Point mutations in an antibody Fv against a Eucalyptus KH type-2 domain-containing protein

The target was a KH type-2 domain-containing protein from Eucalyptus, or possibly one domain of it. Its binding site combined a helical face with a neighbouring strand and the adjoining loops.

Target sequence: MARKVVIDLMTEDNTRKAKARTIATSAATDVISTRYVGERGTMLEVIAERIEADTVVGKIRKEAKLRDAKLISVGDQN

Starting Fv: VH: QVQLVQSGAEVKKPGASVKVSCKAFGYISEYAIIHWVRQAPGQGLEWVGWIIMGNGNTNYAQKFQGRVTMTRDTSISTAYMELSRLRSDDTAVYYCARQADDSYALAIWGQGTMVTVSS VL: DIQMTQSPSSVSASVGDRVTIACRASESIYSELNWYQQRPGKAPQLLIYAASSLQSGVPSRFSGSGSGTDFTLTINSLQPEDFATYYCQQVQDNPSTFGGGTKLEIK

A model of the two together, with the target as the first chain:
Amino acid sequence: MARKVVIDLMTEDNTRKAKARTIATSAATDVISTRYVGERGTMLEVIAERIEADTVVGKIRKEAKLRDAKLISVGDQN
Amino acid sequence: QVQLVQSGAEVKKPGASVKVSCKAFGYISEYAIIHWVRQAPGQGLEWVGWIIMGNGNTNYAQKFQGRVTMTRDTSISTAYMELSRLRSDDTAVYYCARQADDSYALAIWGQGTMVTVSS
Amino acid sequence: DIQMTQSPSSVSASVGDRVTIACRASESIYSELNWYQQRPGKAPQLLIYAASSLQSGVPSRFSGSGSGTDFTLTINSLQPEDFATYYCQQVQDNPSTFGGGTKLEIK
């Protein structure tokens, strides 16, 4: 069963958002999709077969320089 | 600066397979994503899928699922796209393109590889 | 899948004219839209990313605007080298999809 993770990037900066999305795409196992969600498009949705959400958030904070990025939800994709 | 150089034109019969290569010259990060986009003669652009160079993960458009395989060889900075069970409507120019590191845009394109499928 | 409707399919214009090309998404894509130029026999070249950001090396007569579902590419003061086919591309969701293209021809 695929997993769905939502991460609030806490930024509207398109460069850092795209970097974060690229990190998430490469860090999760068997990624199905990444996309922005929410009214301002500041939340990153990742759907993957396997994903270590805390690890991905940590990589985003460090490598995309988004120190305020935070995990919003983790669940099964139905 | 990164350049993408693709393998040469191919002529194939229906039912065959084709494997197109895309060699990157210059820096390629572990996050580099190579997309494949095709264009039938006189038609628009159609996304086929992508591959992540660092881990080999792929994502294919559903229309190609089961017929396309994308691979890479990181030791020579080369991505490959193989399309099997070819038919005449697979005749197209196949492009590889590198996604920019800091945007979701196809910033660098290969020169294209013409694949012609005819009896 | 997100459908991209591009209009017009072709336009005739003269050097020095201002041309506007439209692209509409079937659902909101925020600002996740790119514009490409393709000259005959050549690979596409990136012009605009993130709806309005000009790619390095692209002349300032090109501009993009819009967000959500409605986007435009504007070319001010057309030059001879601008006669080409233009494509929009959404990158919000997989599969990424392109508009049908707009062929810009010299009048």
């Amino acid at each position: 069963m695929a997993r769905k993770v939502v991460i609030d990037l806490m930024t509207e900066d398109n460069t850092r958002k795209a970097k974060a999305r690229t990190i998430a795409t490469s860090a999760a196992t068997d990624v199905i999709s990444t996309r922005y969600v929410g009214e301002r498009g500041t939340m990153l949705e990742v759907i993957a077969e396997r994903i270590e959400a805390d690890t991905v958030v940590g990589k985003i904070r460090k490598e995309a320089k988004l120190r305020d990025a935070k995990l919003i939800s983790v669940g099964d994709q139905n | 600066q990164v350049q993408l150089v693709q393998s040469g034109a191919e002529v194939k019969k229906p039912g065959a397979s084709v494997k197109v290569s895309c060699k990157a010259f210059g820096y390629i990060s572990e996050y580099a994503i190579i997309h494949w986009v095709r264009q039938a003669p006189g038609q628009g652009l159609e996304w086929v899928g992508w591959i992540i160079m660092g881990n080999g993960n792929t994502n294919y458009a559903q229309k190609f699922q089961g017929r396309v395989t994308m691979t890479r060889d990181t030791s020579i900075s080369t991505a490959y796209m193989e399309l099997s069970r070819l038919r005449s409507d697979d005749t197209a120019v196949y492009y590889c393109a590198r996604q920019a590191d800091d945007s979701y845009a196809l910033a660098i394109w290969g020169q294209g590889t013409m694949v012609t499928v005819s009896s | 899948d997100i459908q991209m409707t591009q209009s017009p399919s072709s336009v005739s214009a003269s050097v020095g004219d201002r041309v506007t090309i439209a692209c509409r998404a079937s659902e909101s894509i925020y600002s996740e839209l790119n514009w490409y130029q393709q000259r005959p026999g050549k690979a596409p070249q990136l012009l605009i990313y993130a709806a309005s950001s000009l790619q390095s090396g692209v002349p300032s007569r090109f501009s993009g605007s819009g967000s959500g579902t409605d986007f435009t590419l504007t070319i001010n003061s057309l030059q001879p080298e601008d006669f080409a086919t233009y494509y929009c591309q959404q990158v919000q969701d997989n599969p990424s999809t392109f508009g049908g293209g707009t062929k810009l021809e010299i009048k």

The helical part of the site included Asn14, Ala18, Lys19, Arg21, Thr22, Thr25, Ser26 and Glu63, and the strand ran from Ile32 to Val37. Binder residues are marked VH or VL, and unmarked residues belong to the target. Numbering is sequential along each chain rather than by an antibody scheme. All structures and outcomes were computed, not measured by experiment. Each variant was built on the running best, and its mutation was carried forward only where stated.

1. Gln92Phe in VL CDR-L3 replaced a glutamine whose side chain hydrogen-bonded to the Tyr36 backbone and whose own backbone bonded to Arg21. The mutation was predicted to weaken binding greatly. Phenylalanine kept the Arg21 bond and lay against Arg35, but the Tyr36 bond disappeared, as did the packing of VL Tyr30 against Tyr36 and Val37. Losing a polar anchor and disturbing a neighbour probably both contributed.

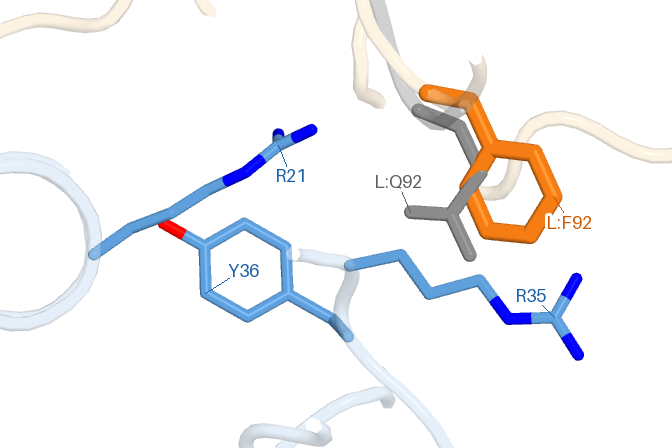
VL Gln92Phe with Arg21, Arg35 and Tyr36, showing the old side chain in gray, the new one in orange and target residues in blue. Dashes in these pictures mark polar contacts in a single prediction; the text goes by what most predictions agree on, which may be fewer bonds.

2. Asp101Glu in VH CDR-H3 lengthened an acidic residue that only grazed Lys19. Predicted affinity improved over the starting design, and the mutation was carried forward. Glutamate also made only marginal contact with Lys19, while VH Tyr31 gained packing against Glu63. The benefit may have been indirect, since the local contacts did not explain it.

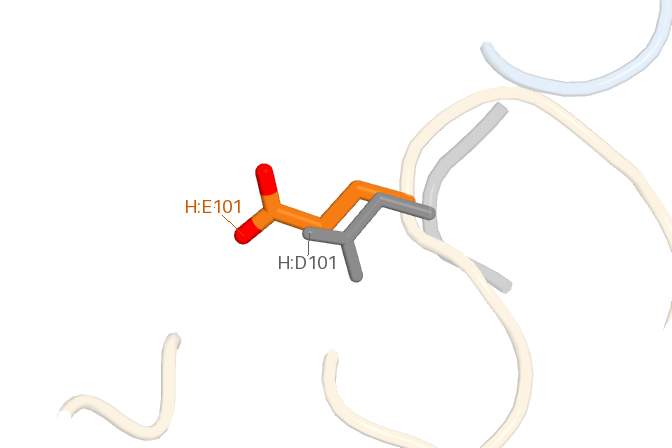
VH Asp101Glu, with no target residue near enough to be drawn.

3. Asn57Lys in VH CDR-H2 replaced a hydrogen-bond partner of the Ala28 backbone. Swapped into the running best, it did not appreciably alter modelled binding. Lysine formed a salt bridge with Asp30 and CDR-H3 gained contacts with Lys19 and Thr22, but VH Tyr31 lost Ile23 and Glu63. These gains and losses may have cancelled.

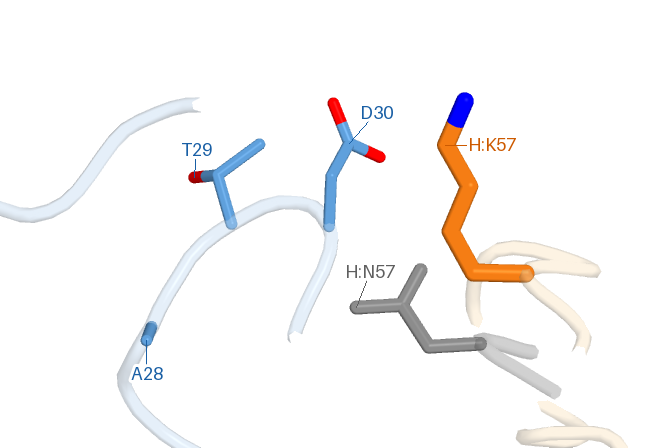
VH Asn57Lys with Ala28, Thr29 and Asp30.

4. Glu32Phe in VL CDR-L1 removed a glutamate that formed a salt bridge with Arg21 and rested against Tyr36. The mutation was predicted to weaken binding. The ring contacted Lys17 and Tyr36, but the salt bridge was gone and VL Tyr30 lost Val37. A bulky nonpolar group probably suited this basic patch poorly.

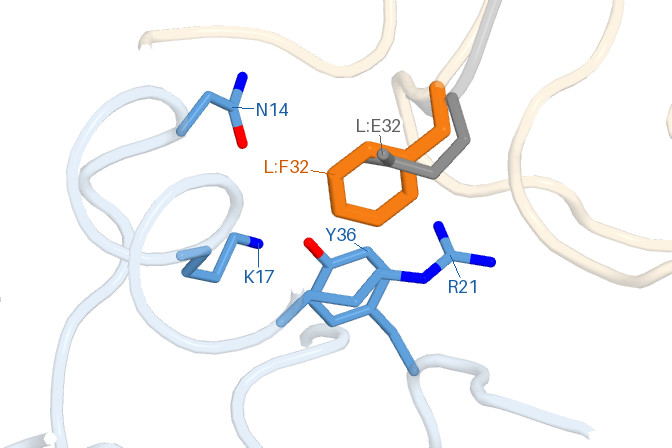
VL Glu32Phe with Asn14, Lys17, Arg21 and Tyr36.

5. VL Glu32Asp shortened the same partner of Arg21 and Tyr36 while preserving its charge. Computed affinity diminished versus the running best. Aspartate kept both interactions and VH Trp50 gained packing against Val31, so the contacts gave no clear explanation. The shorter side chain may have reached its partners with poorer geometry.

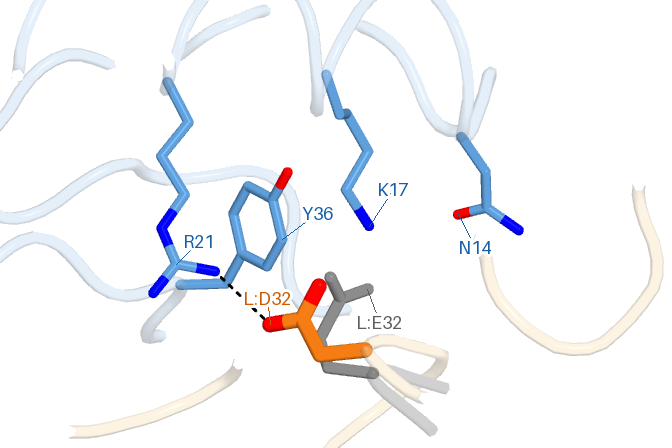
VL Glu32Asp with Asn14, Lys17, Arg21 and Tyr36.

6. VL Glu32His put a polar ring in place of the carboxylate beside Arg21 and Tyr36. Introduced into the running best, it impaired predicted binding. Histidine hydrogen-bonded to Lys17 and stayed against Tyr36, and CDR-L3 gained packing against Arg35 and Tyr36. These additions apparently could not replace the combined charge and shape of glutamate.

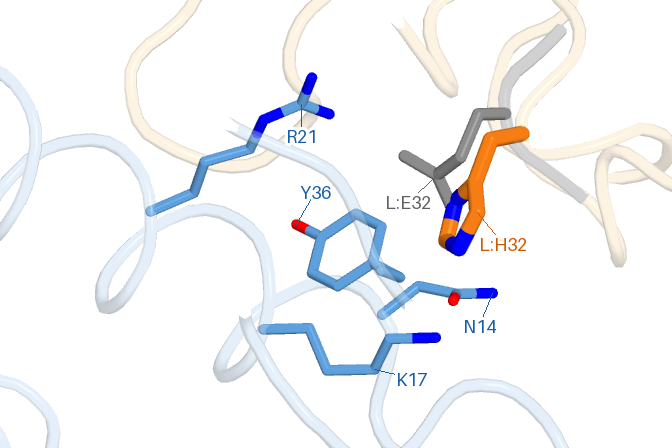
VL Glu32His with Asn14, Lys17, Arg21 and Tyr36.

7. VL Gln92Met exchanged the amide bonded to the Tyr36 backbone for a flexible nonpolar side chain. The mutation weakened binding in the model. Methionine retained the backbone bond to Arg21 and packed against Arg35 and Tyr36. Like phenylalanine, it could not hydrogen-bond to the strand as glutamine had, suggesting that this bond mattered more than added packing.

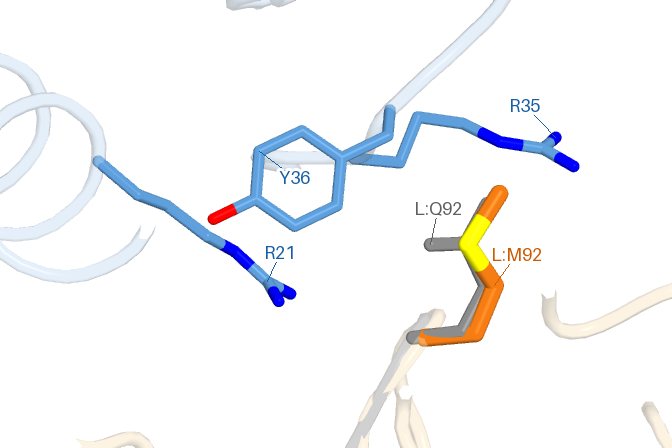
VL Gln92Met with Arg21, Arg35 and Tyr36.

8. VL Glu32Arg reversed the charge of the residue that paired with Arg21 and touched Tyr36. Predicted affinity fell far below that of the running best. The variant could not be placed reliably on the target, so its contacts were unknown. Repulsion from Lys17 and Arg21 was a plausible cause.

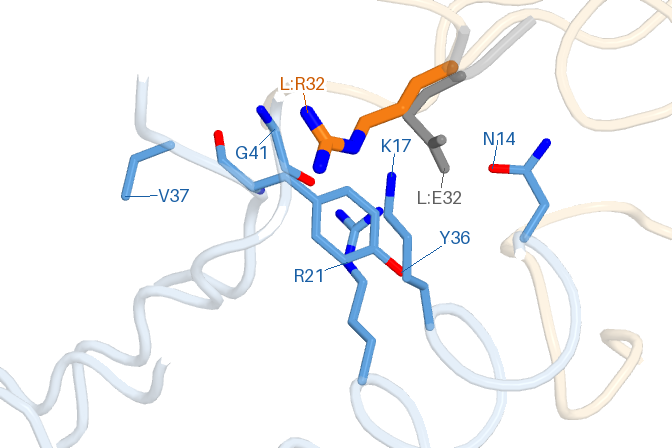
VL Glu32Arg laid onto the earlier design's pose, with Asn14, Lys17, Arg21, Tyr36, Val37 and Gly41.

9. Tyr30Val in VL CDR-L1 removed a tyrosine that lay across Tyr36, Val37, Arg40 and Gly41 and hydrogen-bonded to the Gly38 backbone. Placed in the running best, it impaired computed binding. Valine made no persistent target contact, although VL Asn94 gained a bond to the Ile32 backbone. It was probably too short to reach the end of the strand and the following loop.

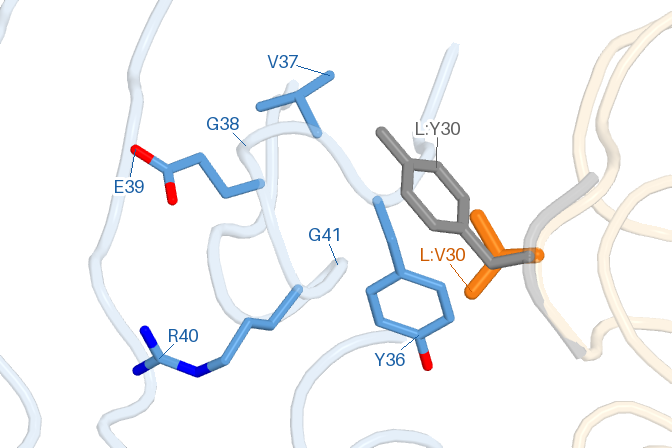
VL Tyr30Val with the target segment from Tyr36 to Gly41.

10. Gln99Ser in VH CDR-H3 shortened a residue that hydrogen-bonded to Thr22. The mutation was predicted to strengthen binding and was carried forward. Serine had no lasting target contact, but the VH Glu101 backbone gained bonds to Thr22 and the Lys19 backbone, and the VH Tyr31 backbone bonded to Ser26. VH Asn59 lost its bond to the Val31 backbone. The smaller residue may have let the VH loops settle closer to the helix.

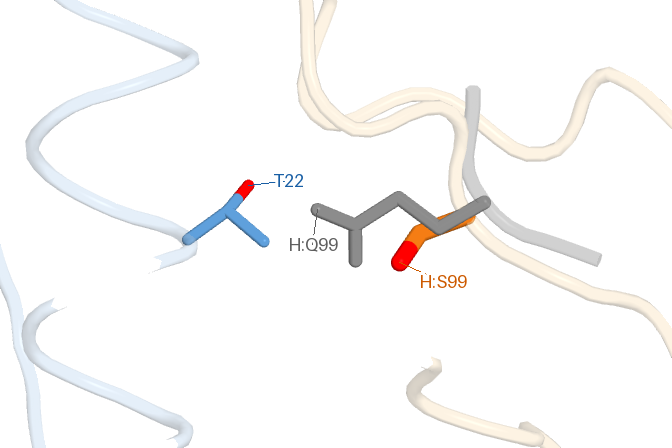
VH Gln99Ser with Thr22.

11. Ala32Ser in VH CDR-H1 added a hydroxyl to a residue with no consistent target contact. Predicted affinity remained about that of the running best. Serine did not engage the target either, which probably explained why so small a change was tolerated.

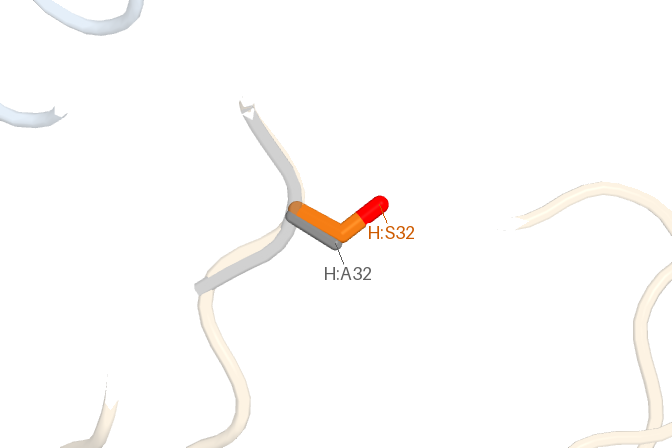
VH Ala32Ser, with no target residue near enough to be drawn.

12. Ile33Tyr in VH CDR-H1 enlarged a residue that rested against Thr25. Swapped into the running best, it impaired modelled binding. Tyrosine packed against Thr22 and Thr25 and hydrogen-bonded to the latter. VH Tyr31 gained Thr22 but lost its Ser26 bond and Glu63 packing, and VH Glu101 lost its backbone bond to Lys19. The larger ring may have made its contacts at its neighbours' expense.

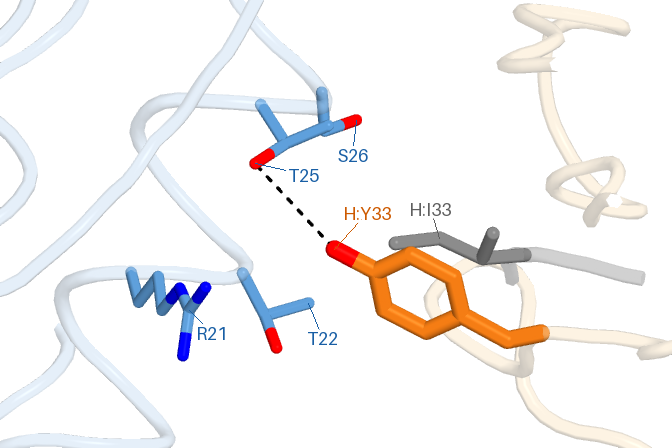
VH Ile33Tyr with Arg21, Thr22, Thr25 and Ser26.

13. Asp93Tyr in VL CDR-L3 replaced a salt-bridge partner of Arg35. The mutation left predicted binding essentially as it was. Tyrosine packed against the same arginine, and this contact may have compensated for the lost ion pair.

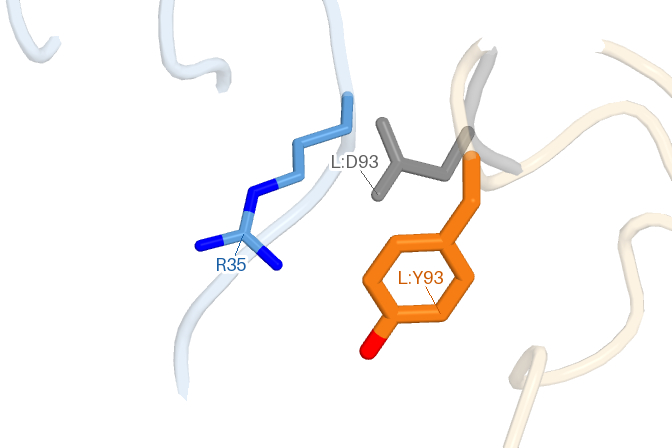
VL Asp93Tyr with Arg35.

14. Ala50Gln in VL CDR-L2 extended a small residue that touched Asn14. Computed affinity was roughly retained from the running best. Glutamine kept the contact and added a bond to the Asn14 backbone, but VH Ile33 lost Thr25 and VH Glu101 lost its backbone bond to Lys19. The local gain was perhaps offset by these losses.

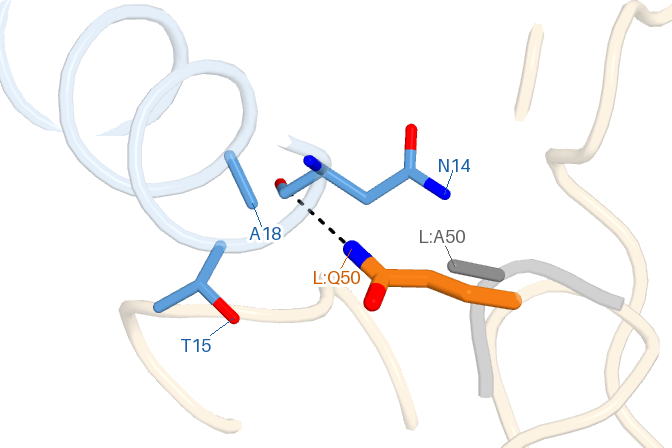
VL Ala50Gln with Asn14, Thr15 and Ala18.

15. VL Tyr30Gln substituted a flexible amide for the tyrosine that covered Tyr36, Val37, Arg40 and Gly41 and bonded to Gly38. Introduced into the running best, it impaired predicted binding. Glutamine bonded to the Tyr36 backbone but reproduced none of the packing, and VH Asp102 lost Thr15. Together with the valine variant, this suggested that the surface favoured a broad aromatic side chain.

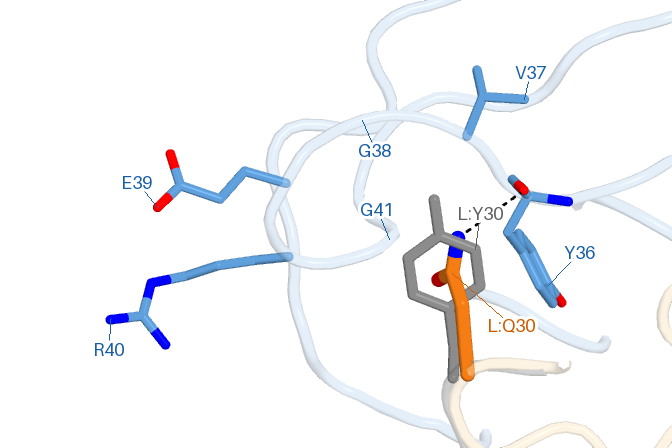
VL Tyr30Gln with the target segment from Tyr36 to Gly41.

16. Tyr104Trp in VH CDR-H3 enlarged an aromatic residue that lay against Arg21 and hydrogen-bonded to Thr25 and Thr34. The mutation strengthened binding in the model and was carried forward. Tryptophan gave up those bonds, packed against Ala18, Arg21 and Thr25, and bonded to Thr22. VH Tyr31 gained packing against Thr22, and VH Asn59 regained its Val31 bond. VH Ile33 lost Thr25, and the backbone bonds from VH Tyr31 to Ser26 and VH Glu101 to Lys19 disappeared. Wider coverage of the helix by the indole probably outweighed these losses.

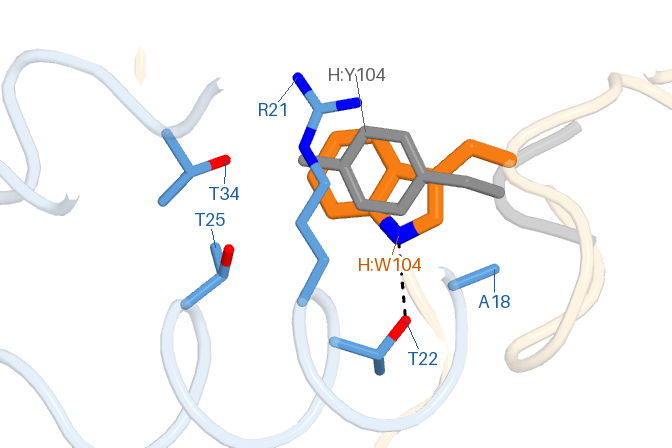
VH Tyr104Trp with Ala18, Arg21, Thr22, Thr25 and Thr34.

17. VL Glu32Asp was made again in the updated running best, where glutamate touched Tyr36 without a salt bridge to Arg21. Predicted affinity diminished. Aspartate kept the Tyr36 contact and formed the salt bridge, so the contacts again did not explain the loss. An ion pair with Arg21 was apparently not enough to reproduce the fit of glutamate.

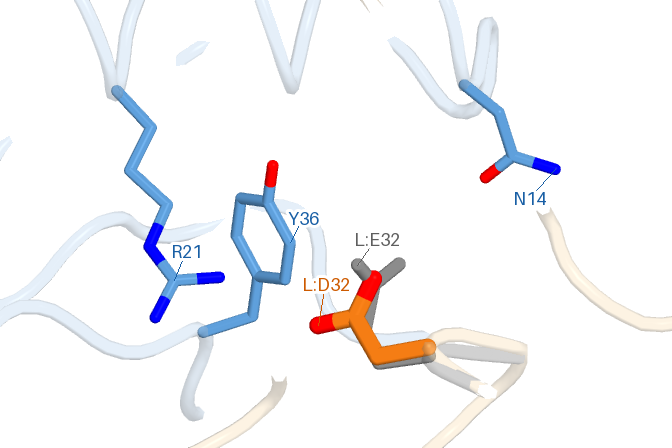
VL Glu32Asp with Asn14, Arg21 and Tyr36.

The best design overall was variant 16, which carried VH Gln99Ser, Asp101Glu and Tyr104Trp, all in CDR-H3, with VL unchanged. It was predicted to bind far better than the starting Fv, and its interface was modelled with confidence.

Final Fv: VH: QVQLVQSGAEVKKPGASVKVSCKAFGYISEYAIIHWVRQAPGQGLEWVGWIIMGNGNTNYAQKFQGRVTMTRDTSISTAYMELSRLRSDDTAVYYCARSAEDSWALAIWGQGTMVTVSS VL: DIQMTQSPSSVSASVGDRVTIACRASESIYSELNWYQQRPGKAPQLLIYAASSLQSGVPSRFSGSGSGTDFTLTINSLQPEDFATYYCQQVQDNPSTFGGGTKLEIK

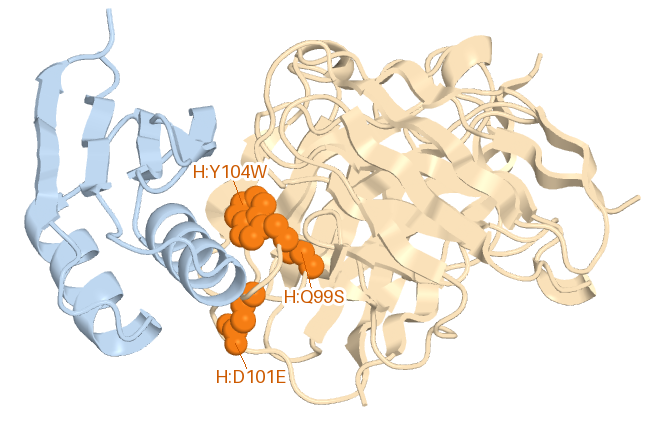
The whole final complex, with the target in pale blue, the binder in pale orange and the side chains that differ from the start as orange spheres.

Against the helix, the predictions favoured a broad indole at VH 104, a small serine at VH 99, and glutamate at VH 101, which formed a salt bridge with Lys19 in the final model. VH Tyr31, Trp50 and Ile52 supplied further packing, while VH Asn55, Asn57 and Asn59 bonded to the target backbone. Of these supporting residues, only VH Asn57 was varied.

Against the strand and its following loop, the predictions favoured tyrosine at VL 30 for packing and glutamine at VL 92 for its bond to the Tyr36 backbone. At VL 32, beside Arg21 and Tyr36, they favoured glutamate, whose length seemed to matter as well as its charge. VH 32, VH 57, VL 50 and VL 93 each tolerated the one alternative tried. The predictions argued against smaller nonaromatic residues at VL 30, nonpolar residues at VL 92, a bulky ring at VH 33, and a ring, a shorter acid or especially a positive charge at VL 32.